Mutating a nanobody against a ribbon-helix-helix protein

Our target is a ribbon-helix-helix domain-containing protein from Alphaproteobacteria.

Target sequence: MLQKRSVNISGHATSISLEEEFWDQLKTIAKNKRLGLNDLIAEVDESRVGNLSSELRVFVLKDVLARL

Starting nanobody, numbered sequentially along the chain: EVQLVESGGGLVQAGGSLRLSCAASGFTFSRYAMGWYRQAPGKQRVVVASISSRGNTNYANSVKGRFTISRDNAKNTVYLQMNSLKPEDTAVYYCARINVFSPSGADSWGQGTQVTVSS

This is the structural model for those sequences.
């Protein structure tokens, strides 16, 4: 189920829509890397080439695959 | 070649203050998030503070209100101001270049500086 959340990135509210499974994985990845969720999202946002939601899904996918 | 050199550690009484510095070289400092981690004896290395390339800060709950991370991009330096120090803050403190694509959350580390807080 797609969930829209407002996230404060660099002092600006940014609207991000991700499926619940991806939100859960971002929280897990943030814990595993010992970073705040907003800091994790901001770092992915700094390096993105396209849409932030799409970049976050790819980031989650790559992290999960590296753990297999 | 990435180099991170910490300084400013030492022995201090509980309630005291220390300011740690980390001099960075070998990369475009202003484009990277930086962090301070610490490792207490017998414990895993954990993040205590981070600062993004845009200046956003984040703190572990155990140090909020007592520690302040900052950066000076003109000097390629990141700082950790540590106030109201407690014996529990005793650890080796490491400066790190943050890379969320790295498994540990960082891809470069300093050698560490010892902070010892006596009661």

Every structure and binding outcome here comes from prediction, and none from measurement.

1. We begin with Ala33Asp in CDR1, which is predicted to bind far worse than the starting design, our baseline. Alanine only grazes the target's Glu43, and with aspartate the complex cannot be modelled reliably. Two neighbouring negative charges probably repel, and the baseline stays.

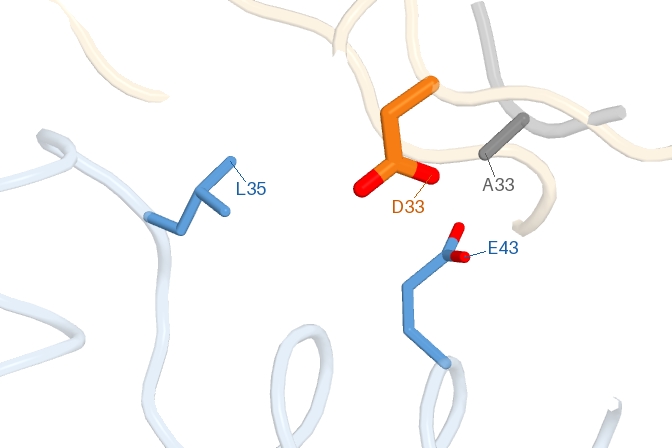
Ala33Asp, with the old side chain in gray, the new one in orange, and target residues Leu35 and Glu43 in blue. In every panel, a dashed line is a polar contact in that particular model; the description keeps to bonds found in a majority of the models.

2. Val100Arg, in CDR3, brings a large predicted loss. Valine rests against the target's Leu35, Leu40, Glu43 and Phe59, and its backbone hydrogen-bonds to Lys33. The mutant has no dependable pose, perhaps because a long, charged side chain suits this largely hydrophobic patch poorly.

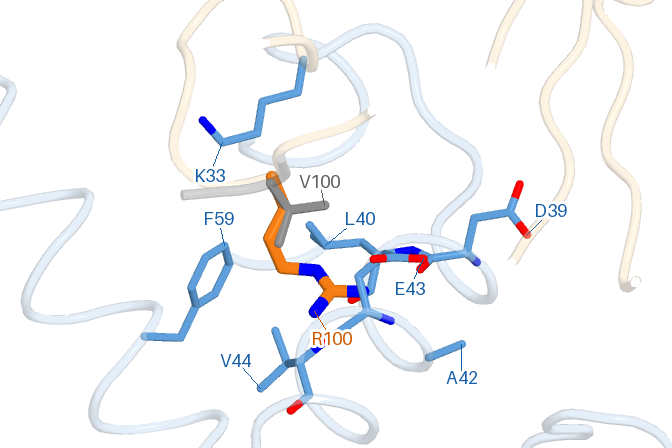
Val100Arg laid onto the earlier pose, with target residues including Leu40, Glu43 and Phe59.

3. Val100Tyr + Pro103Ala scores far below the baseline. The pair replaces that well-packed valine and a proline that just brushes target Lys33. Tyrosine may be too bulky, but the binding geometry is uncertain and we cannot separate the two mutations.

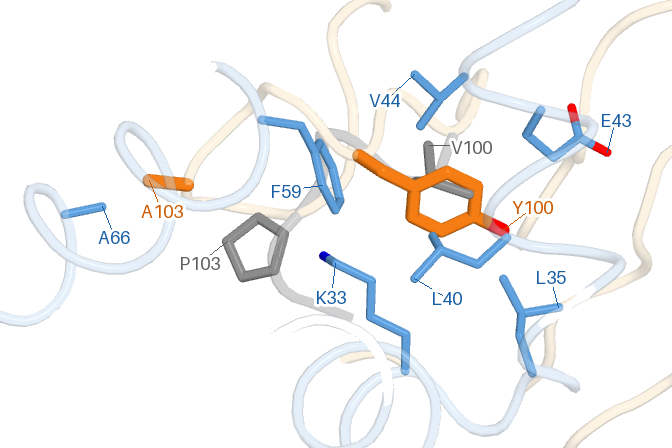
Val100Tyr + Pro103Ala, with target residues including Lys33, Leu40 and Phe59.

4. Phe101His + Gly105Glu is predicted to be deleterious. In the baseline, Phe101 lies against target Phe59, while Gly105 hardly reaches target Lys33. No reliable pose emerges. The more polar histidine could weaken the aromatic packing, or glutamate could restrict the loop.

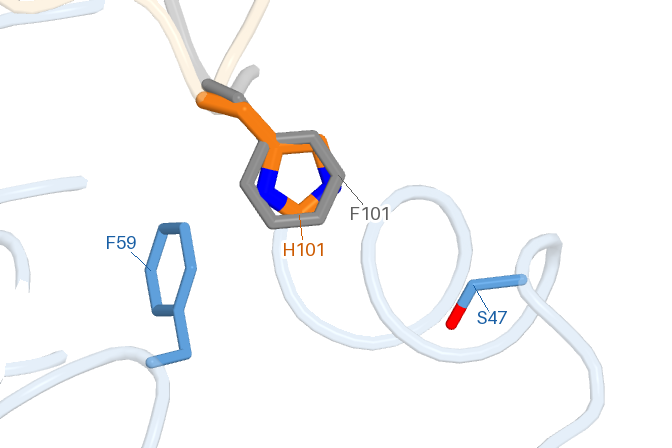
Phe101His, with target Ser47 and Phe59.

5. Ala33Asn + Phe101Trp is predicted to bind better and becomes the baseline. Asn33 hydrogen-bonds to target Glu43, as an uncharged amide readily can. Trp101 keeps the packing against target Phe59, extends it to Glu55 and Lys62, and hydrogen-bonds to Ser47. The binder's Val100 also gains a backbone hydrogen bond to Glu43. This trial alone cannot divide the credit.

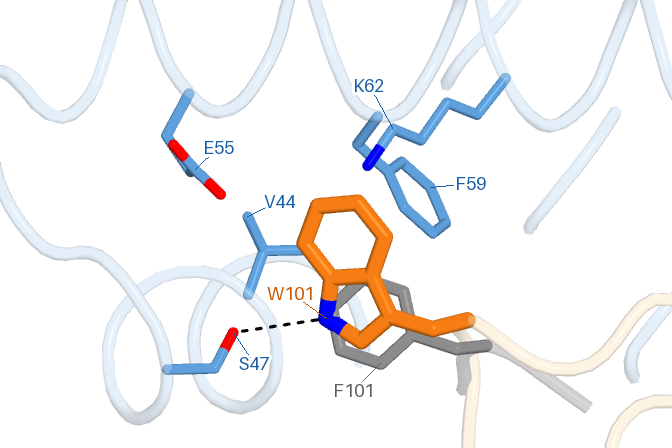
Phe101Trp, with target residues including Ser47, Glu55, Phe59 and Lys62.

6. Arg54Tyr + Val100Phe scores far below this new baseline. Arg54, in CDR2, lies against target Ser10, and Val100 now nestles among target Lys33, Leu40, Glu43 and Phe59. The mutant cannot be placed with confidence. Crowding by a ring at position 100 is plausible, though Tyr54 may contribute.

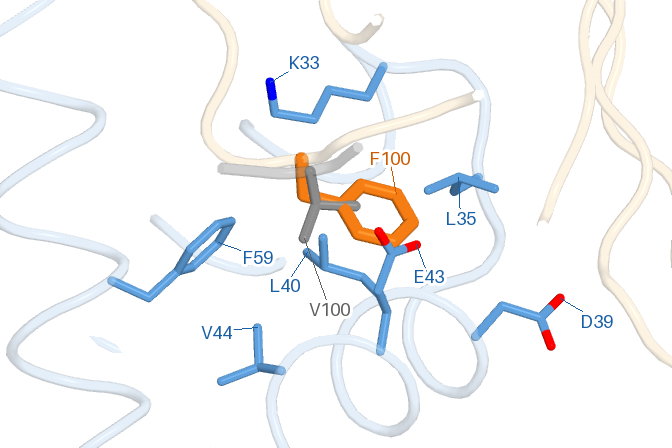
Val100Phe laid onto the earlier pose, with target residues including Lys33, Leu40 and Phe59.

7. Asn58Trp, in CDR2, is predicted to bind much worse. Asparagine sits against Arg34 and Leu35 in a target loop. With tryptophan there is no trustworthy pose to inspect, so we can only suspect that the rigid indole lacks room.

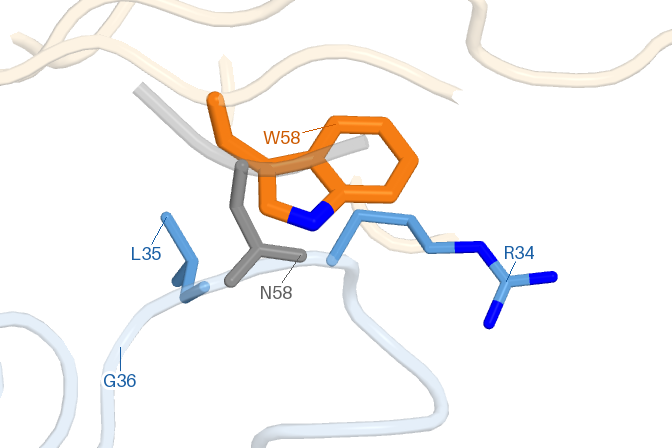
Asn58Trp, with target Arg34, Leu35 and Gly36.

8. Trp101Phe restores the original residue, at a large predicted loss. Phenylalanine contacts target Val44, Ser47 and Phe59, but gives up the Ser47 hydrogen bond and the packing against Glu55 and Lys62. The backbone bond from binder Val100 to target Glu43 goes too. Since Asn33 stays in the binder, this isolates the value of tryptophan, probably its larger surface and ring NH.

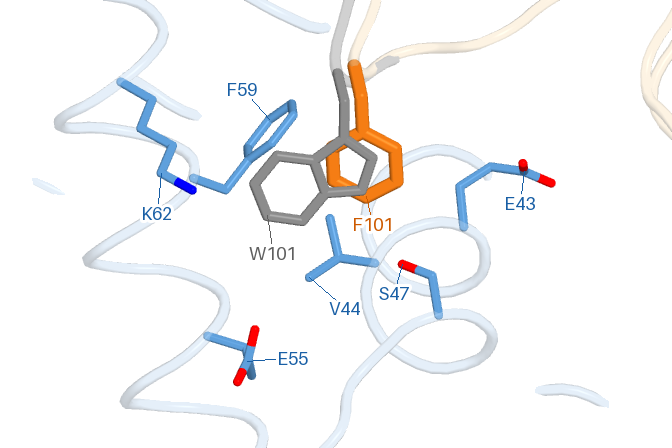
Trp101Phe, with target residues including Val44, Ser47 and Phe59.

9. Asn99Tyr, in CDR3, scores below the baseline. A glancing contact with target Glu43 becomes one with Lys33. Binder residues Asn33 and Ser50 gain packing against target Leu35 and Arg34, respectively, but Val100 loses its backbone bond to target Glu43 and Trp101 its contact with target Glu55. Tyrosine seems to unsettle its loop neighbours.

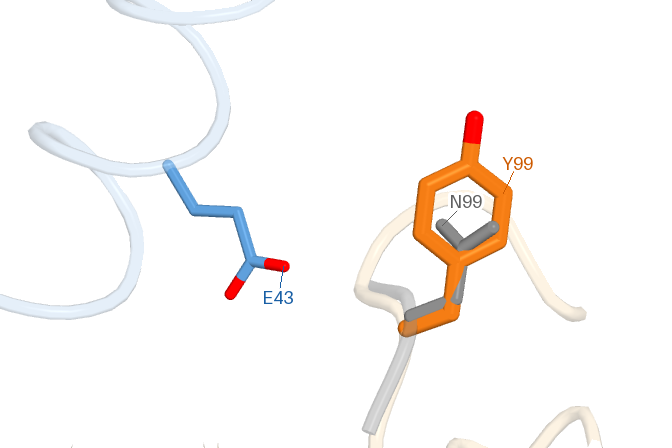
Asn99Tyr, with target Glu43.

10. Val100Thr is predicted to be strongly deleterious. Threonine is nearly valine's shape, with a hydroxyl replacing a methyl, yet it yields no convincing complex. Size hardly explains this, which suggests that target Leu40 and Phe59 need a nonpolar partner.

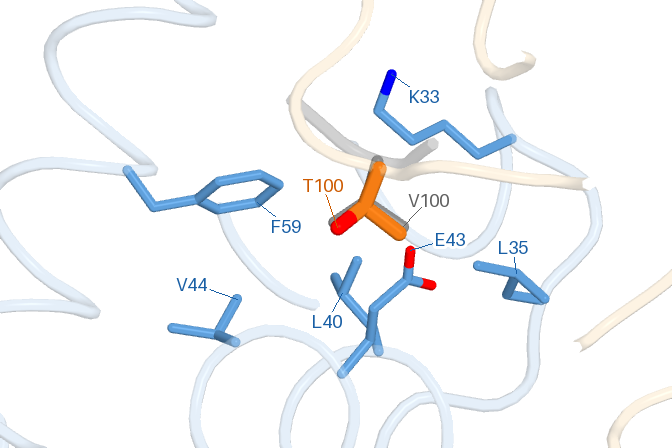
Val100Thr, with target residues including Leu35, Leu40 and Phe59.

11. With Arg54Ser + Trp101Phe, we see a large predicted loss. The pair removes the arginine beside target Ser10 and the indole bonded to target Ser47, leaving the pose unresolved. Given trial 8, losing tryptophan could be explanation enough.

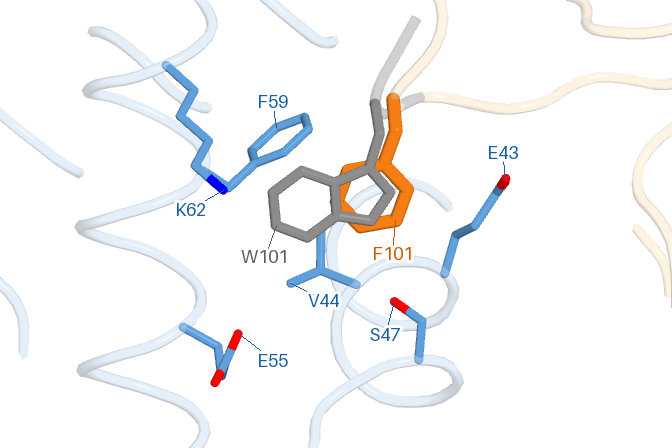
Trp101Phe in the double mutant, with target residues including Ser47, Glu55 and Phe59.

12. Tyr59Ile, in the binder's CDR2, is predicted to bind worse. Tyrosine only skims target Arg34, and isoleucine makes no consistent contact. Such a small difference in contacts does not explain the result.

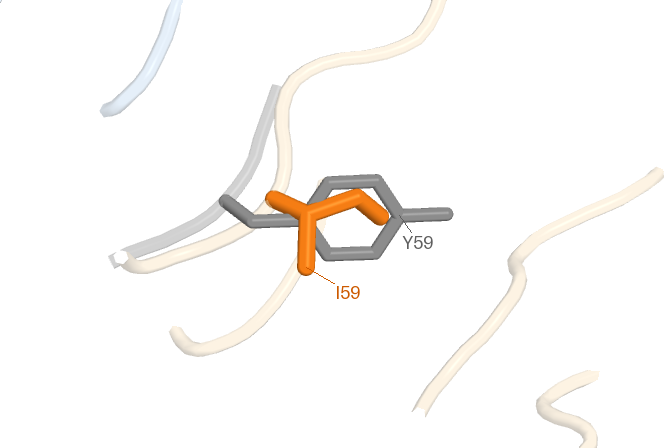
Tyr59Ile, with no target residue near enough to draw.

13. Asn33Arg + Asn58Leu gives a predicted loss. Position 33 trades its hydrogen bond to target Glu43 for faint contacts along that helix, and position 58 moves from target Arg34 and Leu35 to Asn38 and Asp39. The pose shifts, with binder Ser50 bonding to target Asp39 instead of the Arg34 backbone. Either mutation could be responsible, but a positive charge near acidic residues evidently guarantees nothing.

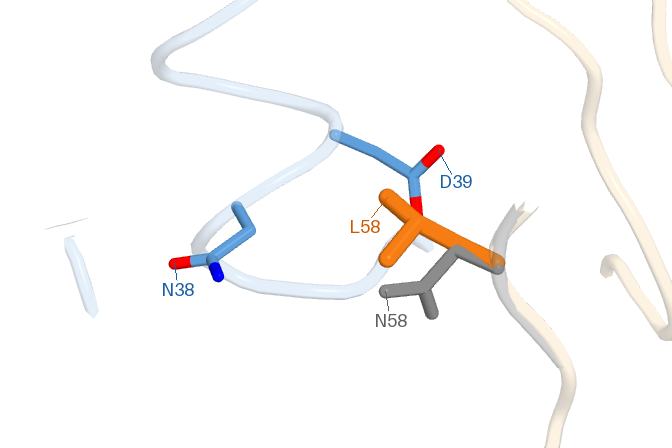
Asn58Leu, with the old binder laid onto the new pose beside target Asn38 and Asp39.

14. Arg54Ser + Asn58Gln is predicted to be neutral, so the baseline stays. Ser54 gives up the packing against target Ser10 and only grazes Asp39. Gln58 preserves the contacts with target Arg34 and Leu35, and binder Asn33 gains one with Leu35. The arginine appears dispensable here, and a slightly longer amide tolerable.

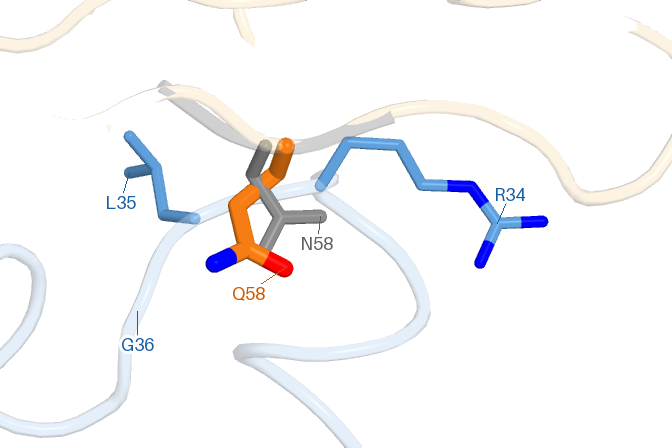
Asn58Gln, with target Arg34, Leu35 and Gly36.

15. Ser50Asp, in CDR2, scores far below the baseline. Serine hydrogen-bonds to the backbone of target Arg34, whereas the mutant finds no credible placement. Despite the nearby arginine, burying a carboxylate against this loop is probably costly.

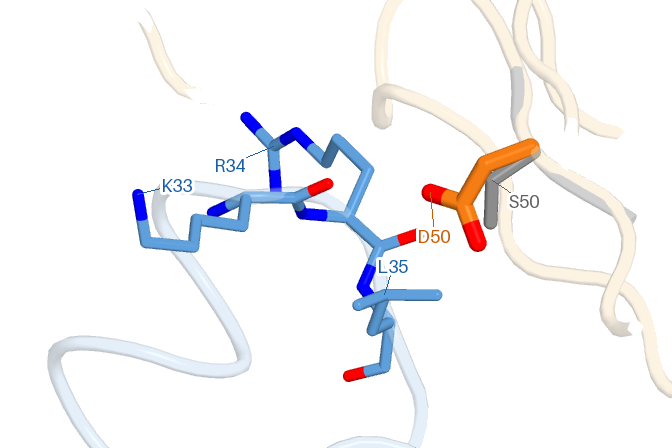
Ser50Asp laid onto the earlier pose, with target Lys33, Arg34 and Leu35.

16. Trp101Ile is predicted to bind far worse. Tryptophan spans target Ser47, Glu55, Phe59 and Lys62, while isoleucine leaves the pose in doubt. It has neither a broad ring nor a side-chain hydrogen-bond donor, so hydrophobicity alone seems insufficient.

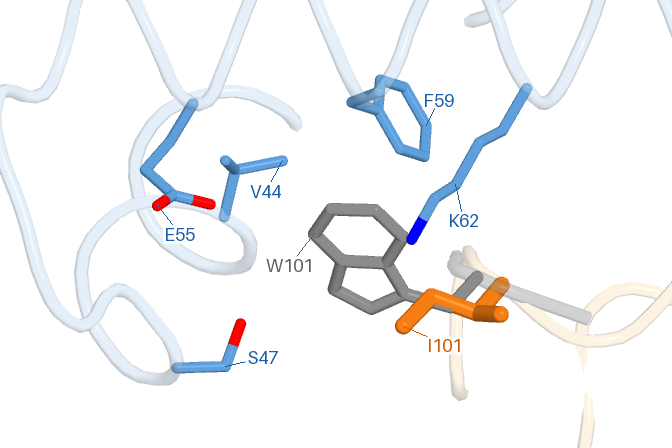
Trp101Ile, with target residues including Ser47, Phe59 and Lys62.

17. For Trp101Phe + Pro103Phe, the predicted loss is large. Both the indole and a proline resting on target Ala66 are replaced, and no reliable complex results. A ring at position 103 does not rescue the loss of tryptophan, though its own effect is unknown.

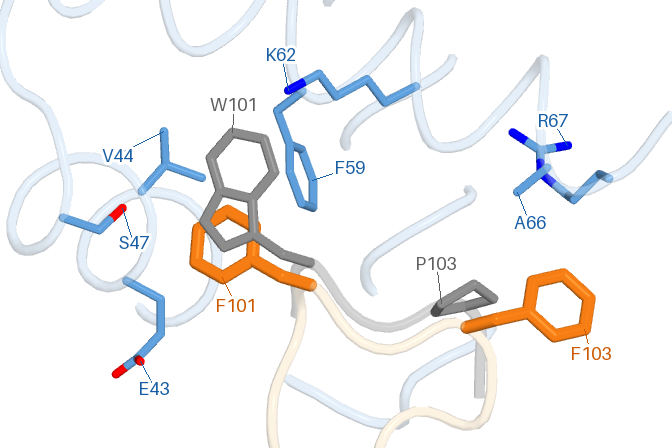
Trp101Phe + Pro103Phe, with target residues including Ser47, Phe59 and Ala66.

18. Ser50Val is predicted to be beneficial and joins the baseline. Valine exchanges the hydrogen bond to the target backbone for packing against Arg34 and Leu35. Binder Asn33 also gains contact with Leu35, and binder Ser52 a hydrogen bond to target Asp39. Read alongside Ser50Asp, this suggests that the loop prefers a compact, nonpolar partner.

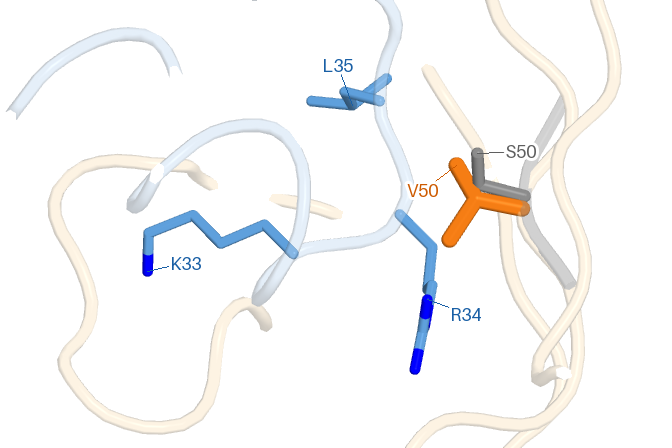
Ser50Val, with target Lys33, Arg34 and Leu35.

19. Asn33Met scores far below the updated baseline. Methionine lies against target Leu35 and Glu43, but the hydrogen bond to Glu43 is gone. Binder Trp101 gains contact with target Val44, while target Asp39 loses its hydrogen bond and packing with binder Ser52 and its salt bridge with binder Arg54. The short amide may help hold the wider interface in register.

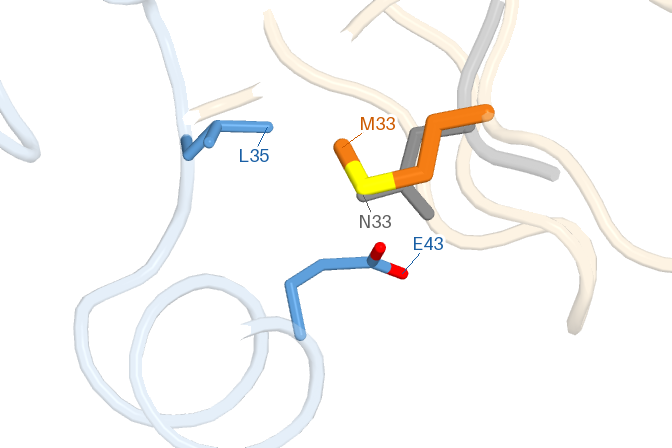
Asn33Met, with target Leu35 and Glu43.

The best design overall comes from trial 18 and carries Ala33Asn + Ser50Val + Phe101Trp. It is predicted to bind far better than the start, with moderate confidence in the modelled interface.

Final sequence: EVQLVESGGGLVQAGGSLRLSCAASGFTFSRYNMGWYRQAPGKQRVVVAVISSRGNTNYANSVKGRFTISRDNAKNTVYLQMNSLKPEDTAVYYCARINVWSPSGADSWGQGTQVTVSS

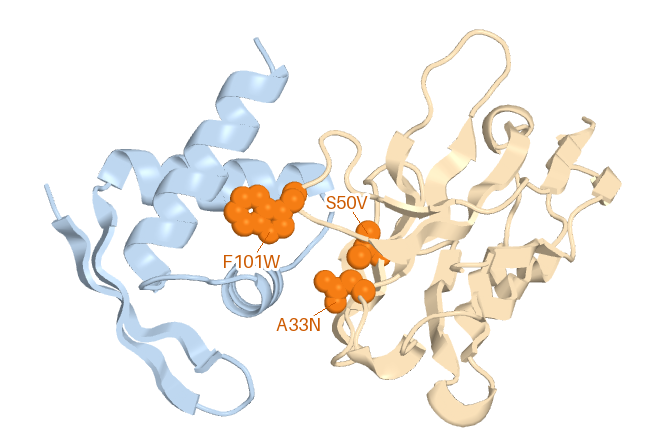
The whole final complex, with the target pale blue, the binder pale orange and the mutated side chains as orange spheres.

So what does this target want from a binder? In CDR3, the predictions favor a small, nonpolar valine at position 100, packed against target Leu40 and Phe59, with its backbone bonded to Lys33 and Glu43. At 101 they favor tryptophan, which covers target Glu55, Phe59 and Lys62 and bonds to Ser47.

Outside that loop, they favor asparagine at 33 to bond with target Glu43, valine at 50 against target Arg34 and Leu35, and a modest amide at 58. Binder Ser52, Arg54 and Asn56 supply polar contacts to target Asp39, although the arginine looks replaceable in an earlier baseline.

The predictions argue against aspartate at 33 or 50, methionine at 33, polarity and probably bulk at 100, smaller residues at 101, large rings at 58 or 99, and isoleucine in place of the binder's Tyr59.